Nanobody design against Haliotis actin-depolymerizing factor 5-like

The target is actin-depolymerizing factor 5-like from Haliotis. Its site comprises a helical stretch, a short strand and their adjoining loops.

Target sequence: MPITIKIEEECFQAHASQAAGNAQWTVYRITNDNRIVMESQKARCFSVEDTIGMAGDSINAKVKSLWHQLVHSLPDEDGRYVMFDYVKLQKDATWSRACSFVFWLPKEANPESKSIYTAGKDTFKAALNTS

Starting nanobody, numbered sequentially along the chain: EVQLQASGGGFVQPGGSLRLSCAASGSLSGYNYMGWFRQAPGKEREFVSAINIYDSSKSYYADSVKGRFTISRDNSKNTVYLQMNSLRAEDTATYYCAPILLTSQIRKVDYWGQGTQVTVSS

Folding the sequences together gives this model.
């Protein structure tokens, strides 16, 4: 039988809010009945506009600090999906907003967690990117 | 195409004042701020101040210059000024002006004019 993973409407609402600039990241979880739900959002606290008075090394250090905060908040024994907003230096010396899909699958996650999060990854990523 | 000319630098004693000017010729289409940057010998170029070219009430200052420097703009001209008061030795640098595109998505600086030297020494 095929494994069906339902994406709850709240996930698209959370993603749209993040895309609009309201969140720094969104964490998504798969429930025991195979539904992807929004678990939490971090309010936007660092945007491209905030970089105006910062040296590049300071910008990169802030991004690294946000990444460490995110990783520290994620479970040691279960998977998650995350959309993570940051700022990135482009080849033309422009700083721009960037957003990465993070597939969190820690070594200590049980086999069921590894299986279901792996199975849902590409479908969910594609669903968020199709707008 | 835009060209920017910074002027008004010079020698000044600590506690003194200078006023820099940045005259733009050509189109500023594609930008929303004019900014001042500075570079001391052996140091990286750093942001000093910026002002919105459509709304002069919108401005930014580096923490190191807040309360001492004031950026302003002549609404009838493409000219931006930097009034520098209470100058300190650490303000010694070559000062540059440049147009900036600053949005929630992007920060871009495409062009750099010739700099003007500011030297603060007793």
């Amino acid at each position: 039988m095929p494994i069906t993973i339902k994406i709850e409407e709240e996930c698209f609402q959370a993603h749209a809010s993040q895309a609009a600039g309201n969140a720094q990241w969104t964490v998504y979880r798969i429930t025991n009945d195979n539904r992807i739900v929004m678990e939490s959002q971090k309010a936007r606290c660092f945007s491209v506009e905030d970089t105006i008075g910062m040296a590049g090394d300071s910008i990169n250090a802030k991004v690294k600090s946000l990444w460490h905060q995110l990783v520290h908040s994620l479970p040691d024994e279960d998977g998650r999906y995350v959309m993570f907003d940051y700022v990135k230096l482009q080849k033309d010396a422009t700083w721009s907003r960037a957003c990465s899909f993070v597939f969190w699958l820690p070594k200590e996650a049980n086999p069921e967690s590894k299986s279901i999060y792996t199975a849902g990854k590409d479908t969910f990523k594609a669903a968020l990117n199709t707008s | 195409e835009v060209q920017l000319q910074a002027s008004g630098g010079g020698f000044v004693q600590p506690g003194g004042s200078l006023r820099l000017s940045c005259a733009a010729s050509g189109s500023l289409s594609g930008y929303n701020y004019m900014g001042w940057f500075r570079q001391a010998p052996g140091k990286e170029r750093e942001f000093v101040s910026a002002i919105n070219i459509y709304d002069s009430s919108k401005s930014y200052y580096a923490d190191s210059v807040k309360g001492r420097f004031t950026i302003s703009r002549d609404n009838s001209k493409n000219t931006v000024y930097l009034q520098m008061n209470s100058l300190r030795a650490e303000d010694t640098a070559t000062y540059y002006c440049a147009p900036i595109l600053l949005t929630s998505q992007i920060r871009k600086v495409d062009y750099w004019g010739q700099g003007t030297q500011v030297t603060v020494s007793s």

All structures and effects here are predictions, untested by experiment. Each step mutates the template, the best design so far, and its mutations are kept only if they improve on it. Residues belong to the nanobody unless marked as the target's. Initially, framework F47 and Y60 rest against target I52, while CDR3 (including positions 100 to 109) spans the helix and strand.

Q: In step 1, I100 touches target I52, while R107 lies against target T51, I52 and W95, hydrogen-bonding to T51 and W95. What do I100→T and R107→K do?

A: Predicted affinity falls sharply, and no reliable binding mode emerges. Threonine's polarity or lysine's more limited hydrogen bonding may be responsible.

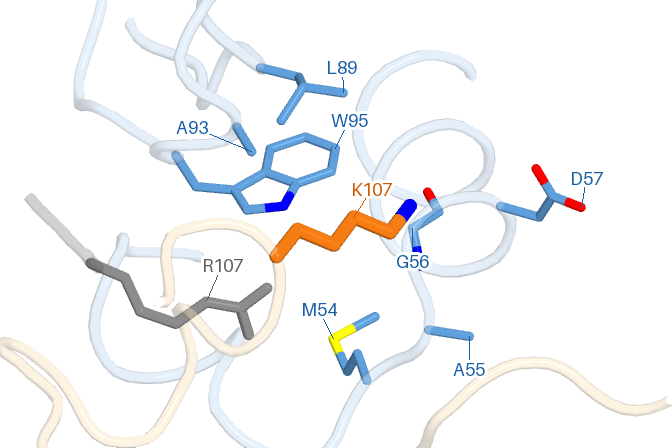
R107→K is overlaid on the template's pose, old side chain gray and new orange, with target M54, A55 and W95 in blue. Here and below, any dashes link polar atoms that lie close in one sampled model; some don't hold up in repeat predictions, and the text doesn't count them.

Q: Step 2 pairs I100→L, at target I52, with I106→A, at target T94. What follows?

A: Predicted affinity is much lower. A106 touches target S96, but L100 has no stable contact and R107 loosens from target T51. Side-chain shape may help position the loop.

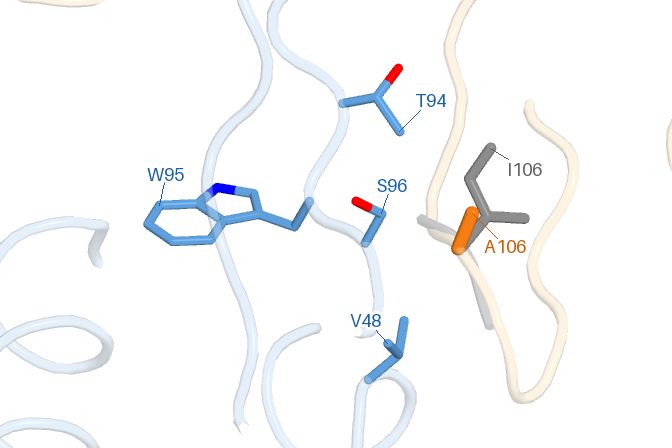
I106→A is shown with target V48, T94, W95 and S96.

Q: Step 3 combines I100→V, again at target I52, with S104→H, where serine grazes target V48, E49 and R97. How does it fare?

A: It underperforms badly in silico and cannot be placed confidently. Valine may fall short, or histidine may crowd the helix.

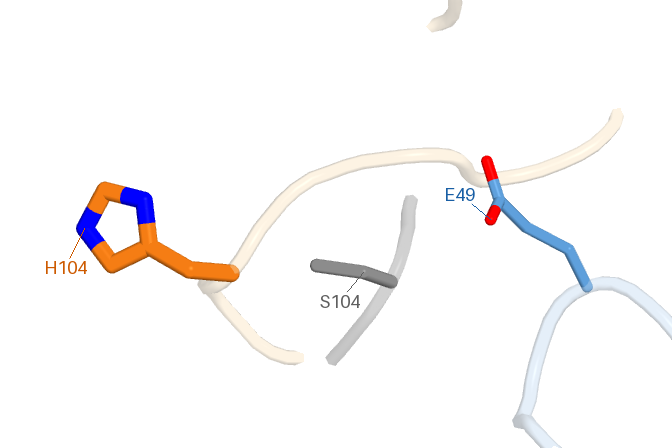
S104→H is overlaid on the template's pose beside target E49.

Q: Next to the lightly engaged S104, Q105 leans on target R97 and pairs backbones with it. What about S104→W and Q105→E in step 4?

A: The pair is predicted to be very harmful. Glutamate might seem to suit an arginine neighbour, but no convincing complex forms, leaving the cause unclear.

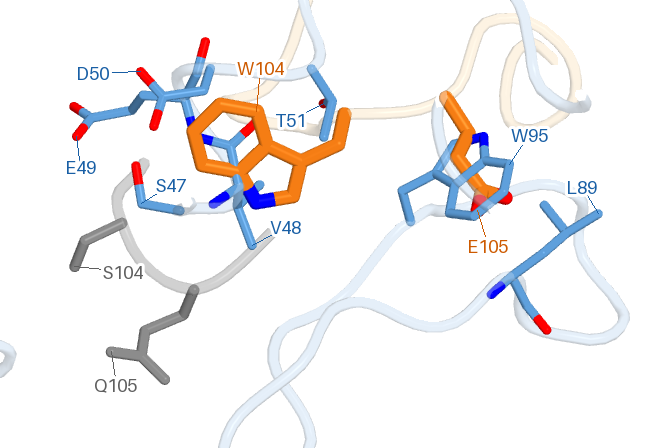
S104→W and Q105→E are overlaid on the template's pose near target V48, E49 and W95.

Q: Step 5 makes Q105→V and R107→T, at residues whose backbones pair with target R97 and W95. What happens?

A: Predicted affinity decreases steeply, with no dependable pose. Both replacements generally suit strands, but threonine probably cannot span the gap to the helix.

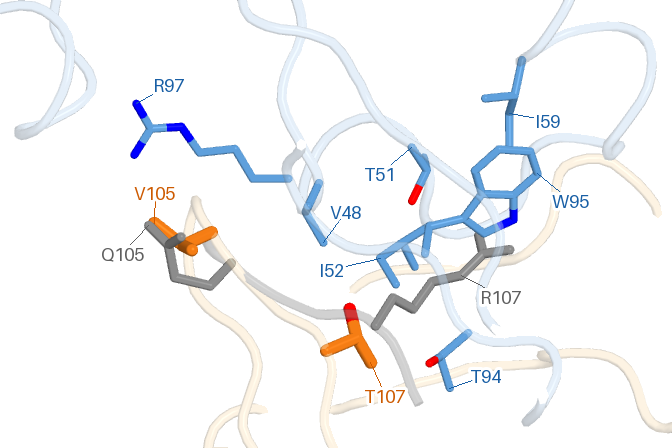
R107→T and Q105→V appear with target T51, I52, W95 and R97.

Q: Step 6 tries I100→M, at target I52, and T103→Y, where threonine skims target V48 and E49. What results?

A: Predicted affinity is far lower, and the placement is uncertain. The longer side chains may fit poorly against the helix.

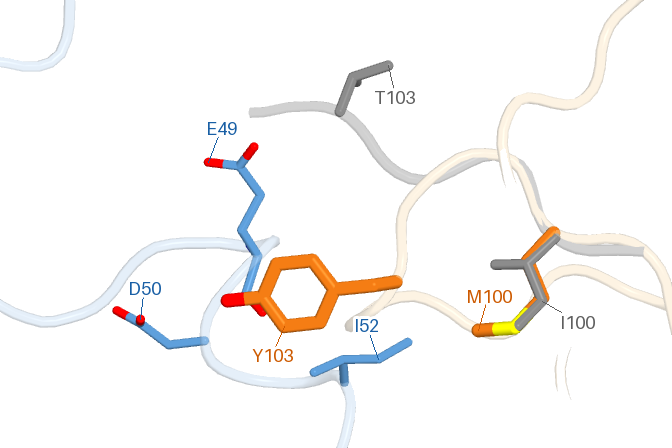
T103→Y and I100→M are overlaid on the template's pose near target E49, D50 and I52.

Q: Step 7 makes S104→R, where serine grazes target E49, and I106→V, where isoleucine touches target T94. How does it fare?

A: Predicted affinity rises, and this variant becomes the template. R104 rests on target E49, plausibly aided by opposite charges, and V106 meets target S96. Y33 gains target I52, F37 gains target A93, and R107 trades its bond to the target T51 side chain for the target M54 backbone. Neither mutation can be credited alone.

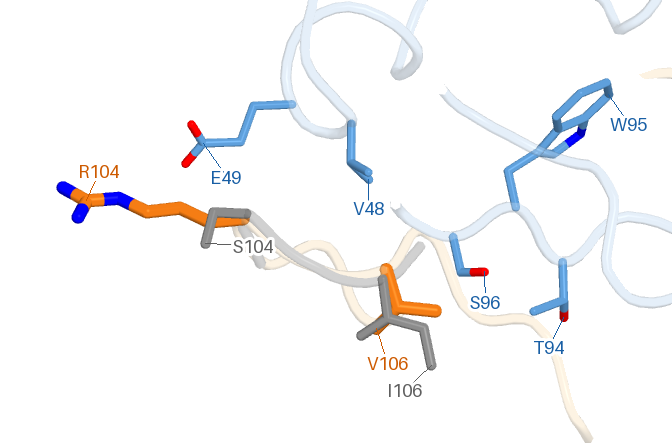
S104→R and I106→V appear with target E49, T94 and S96.

Q: R104 touches target E49, and the V109 backbone hydrogen-bonds to target T94. What do R104→K and V109→L do in step 8?

A: Predicted affinity falls a long way. K104 only brushes the target, L109 has no lasting contact, and F37 and W112 leave target A93. Preserving charge and hydrophobicity apparently is not enough.

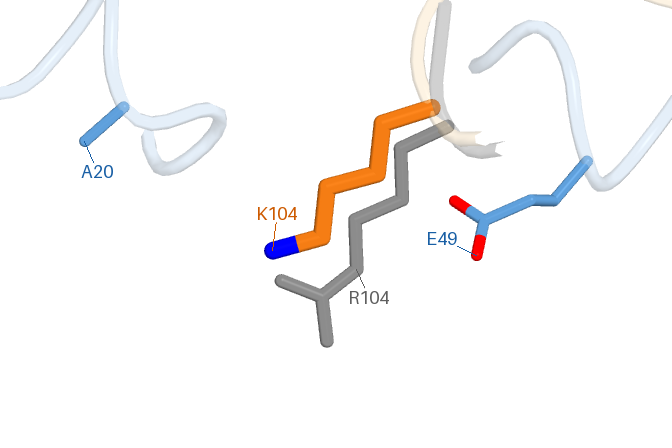
R104→K is shown with target A20 and E49.

Q: Step 9 applies R104→S, at target E49, and R107→S, where arginine bonds to the target T51 and M54 backbones. What follows?

A: The variant greatly underperforms in silico, without a credible pose. Since the starting design accommodates S104, losing R107 is the likelier cause.

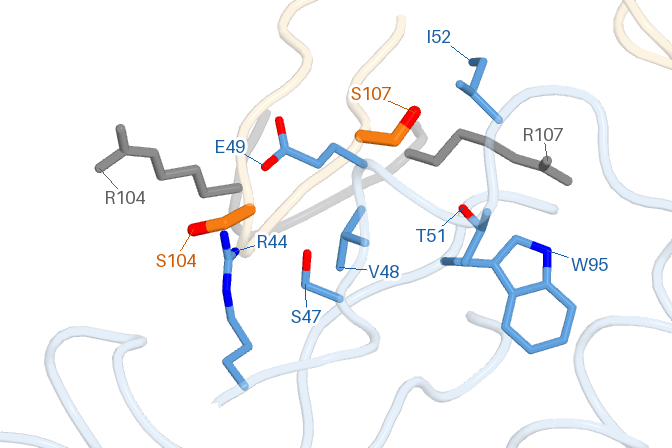
R107→S and R104→S appear with target E49, T51, I52 and W95.

Q: A50 in CDR2 touches target I52, while T103 skims the helix. What about A50→V and T103→R in step 10?

A: Predicted affinity is much lower, and the complex is poorly defined. Valine might crowd target I52, though R103 could equally be responsible.

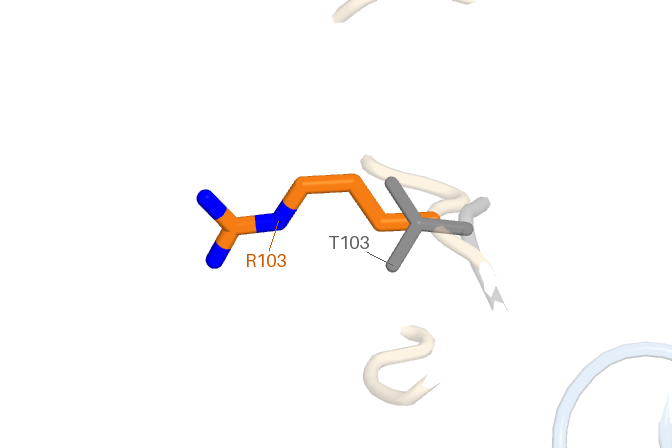
T103→R is shown with no target residue near enough to draw.

Q: L102 touches target V48, E49 and I52, and R107 bridges helix and strand. What do L102→F and R107→F do in step 11?

A: Predicted affinity decreases greatly. The nanobody sits differently, with both phenylalanines on target T123 and F107 also on target I3 and I5. The rings presumably suit the original site poorly.

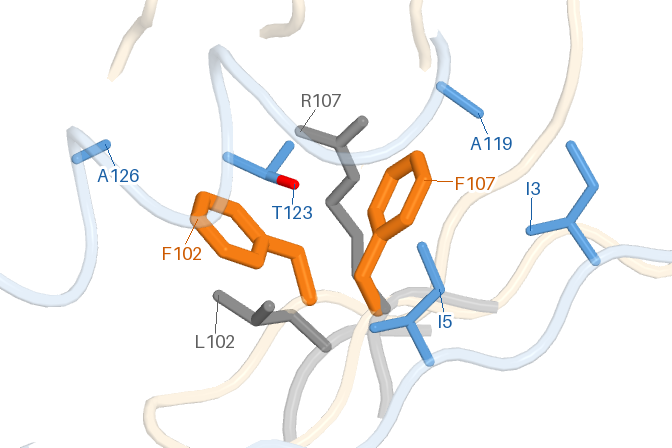
R107→F and L102→F appear near target I3, I5 and T123, with the template overlaid on the new pose.

Q: Step 12 combines T103→D, where threonine skims target E49, with V106→A, at target S96. What happens?

A: This is predicted to be strongly harmful, and no trustworthy pose emerges. Aspartate may repel target E49, while alanine offers the strand less surface.

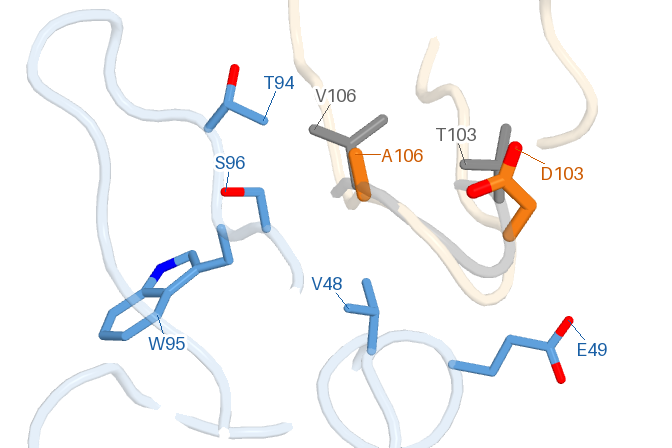
V106→A and T103→D appear with target E49, T94 and S96.

Q: Step 13 makes Q105→L, opposite target R97, and R107→K, where arginine contacts target T51, I52, M54 and W95. What results?

A: Predicted affinity falls sharply. Both backbones stay paired with the strand and L105 leans on target R97, but K107 misses target I52 and M54. Arginine's broad guanidinium group probably supplies more than charge.

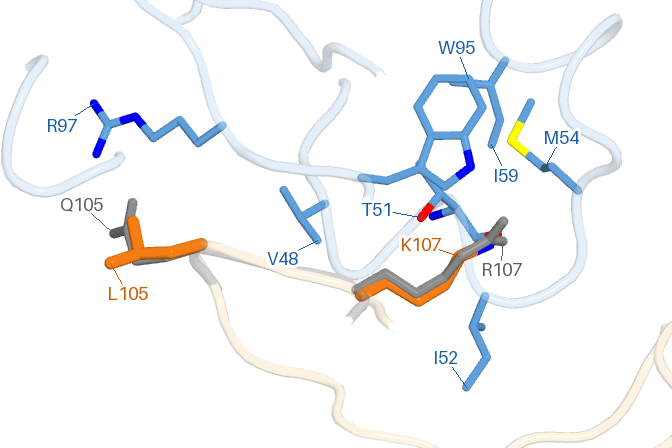
R107→K and Q105→L appear with target T51, I52, M54, W95 and R97.

Q: Step 14 replaces the arginines resting on target E49 and W95, through R104→Y and R107→L. How does it fare?

A: It underperforms severely in silico, with no settled placement. Leucine's side chain cannot hydrogen-bond, which likely contributes.

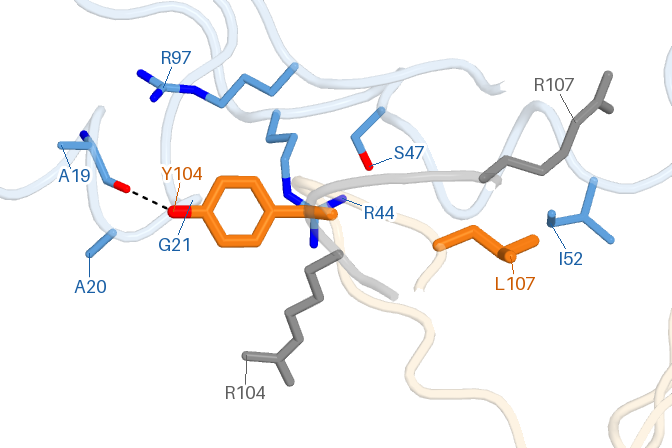
R104→Y and R107→L appear with target A20, I52 and R97.

Q: Step 15 tries L102→M, on target V48, E49 and I52, with Q105→W, opposite target R97. What follows?

A: Predicted affinity is far lower. W105 lies against target R97, but M102 retains only target I52, and R107 loses its bond to target M54. Poorer helix contact may outweigh the added packing.

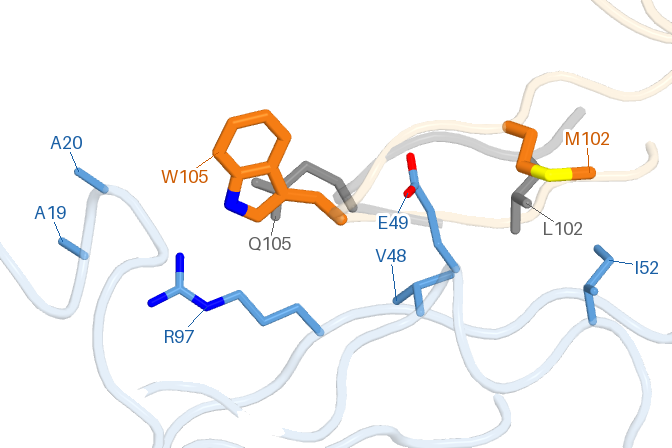
Q105→W and L102→M appear with target V48, E49, I52 and R97.

Q: T103 skims target V48 and E49, and V106 touches target S96. What do T103→S and V106→A do in step 16?

A: Predicted affinity decreases substantially. S103 sits much as before, but A106 makes only glancing contact and V109 loses its bond to target T94, suggesting that alanine supports the strand poorly.

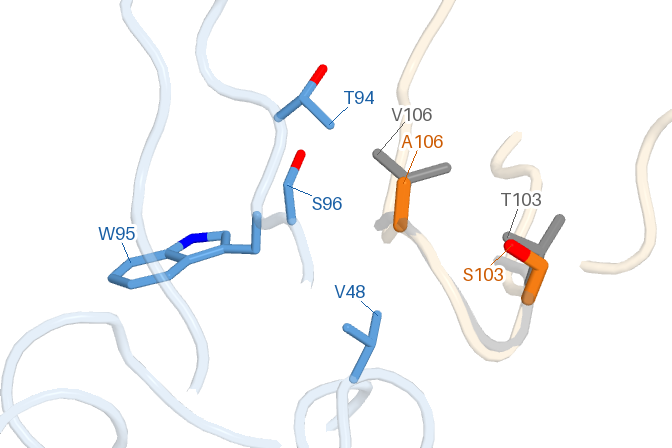
V106→A and T103→S appear with target V48, T94, W95 and S96.

Q: L102 and R107 both touch target I52. What about L102→W and R107→Y in step 17?

A: The combination is predicted to be highly harmful, and yields no reliable complex. Bulky rings may not fit around target I52.

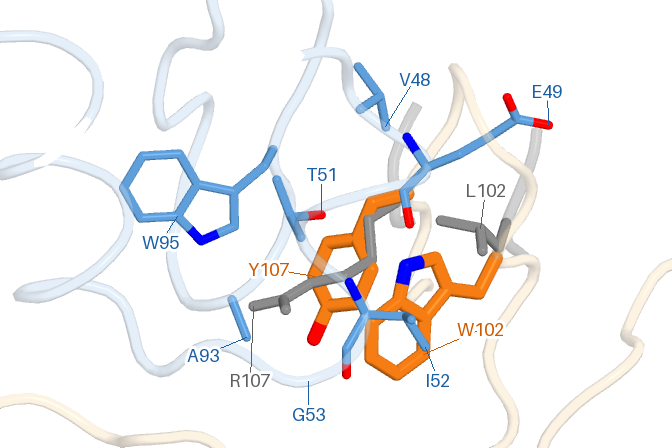
R107→Y and L102→W are overlaid on the template's pose near target T51, I52 and W95.

Q: Step 18 makes R104→S, where arginine touches target E49, and V106→T, where valine touches target S96. What happens?

A: Predicted affinity increases, and both mutations are kept. The S104 backbone hydrogen-bonds to target E49, while T106 bonds to target S96 and the target W95 backbone. Threonine resembles valine in shape but carries a hydroxyl, which probably suits this polar strand edge.

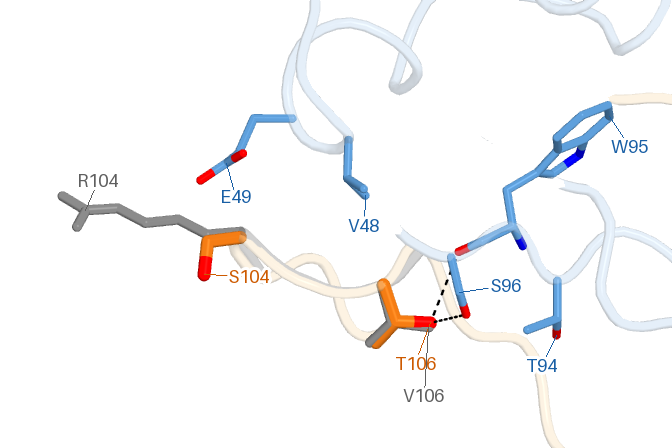
V106→T and R104→S appear with target E49, W95 and S96.

The best design overall comes from step 18: EVQLQASGGGFVQPGGSLRLSCAASGSLSGYNYMGWFRQAPGKEREFVSAINIYDSSKSYYADSVKGRFTISRDNSKNTVYLQMNSLRAEDTATYYCAPILLTSQTRKVDYWGQGTQVTVSS

Its modelled interface is confident, and its predicted affinity is far higher than the starting design's. Because position 104 has returned to serine, I106→T is the only net mutation and accounts for that gain.

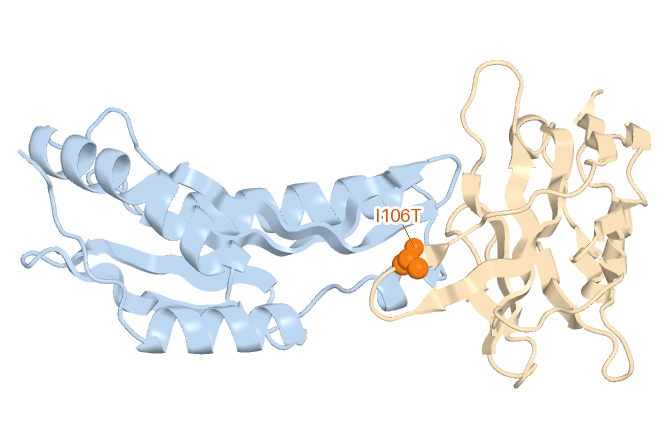
The final complex shows the target in pale blue and the nanobody in pale orange, with I106→T as orange spheres.

The predictions favor a binder that surrounds target I52 with nonpolar surface, here from Y33, F47, A50, Y60 and L102, while the backbones of Q105, R107 and V109 hydrogen-bond along the target strand. The framework adds F37 and W112 against target A93, and a salt bridge from R45 to target D92.

Within CDR3, they favor leucine at 102, threonine at 106 for its hydroxyl, and arginine at 107 to reach the target T51 and M54 backbones; serine suffices at 104. They disfavor replacing R107 or I100, aromatic rings at 102, and alanine at 106, although each of these warnings rests on paired mutations.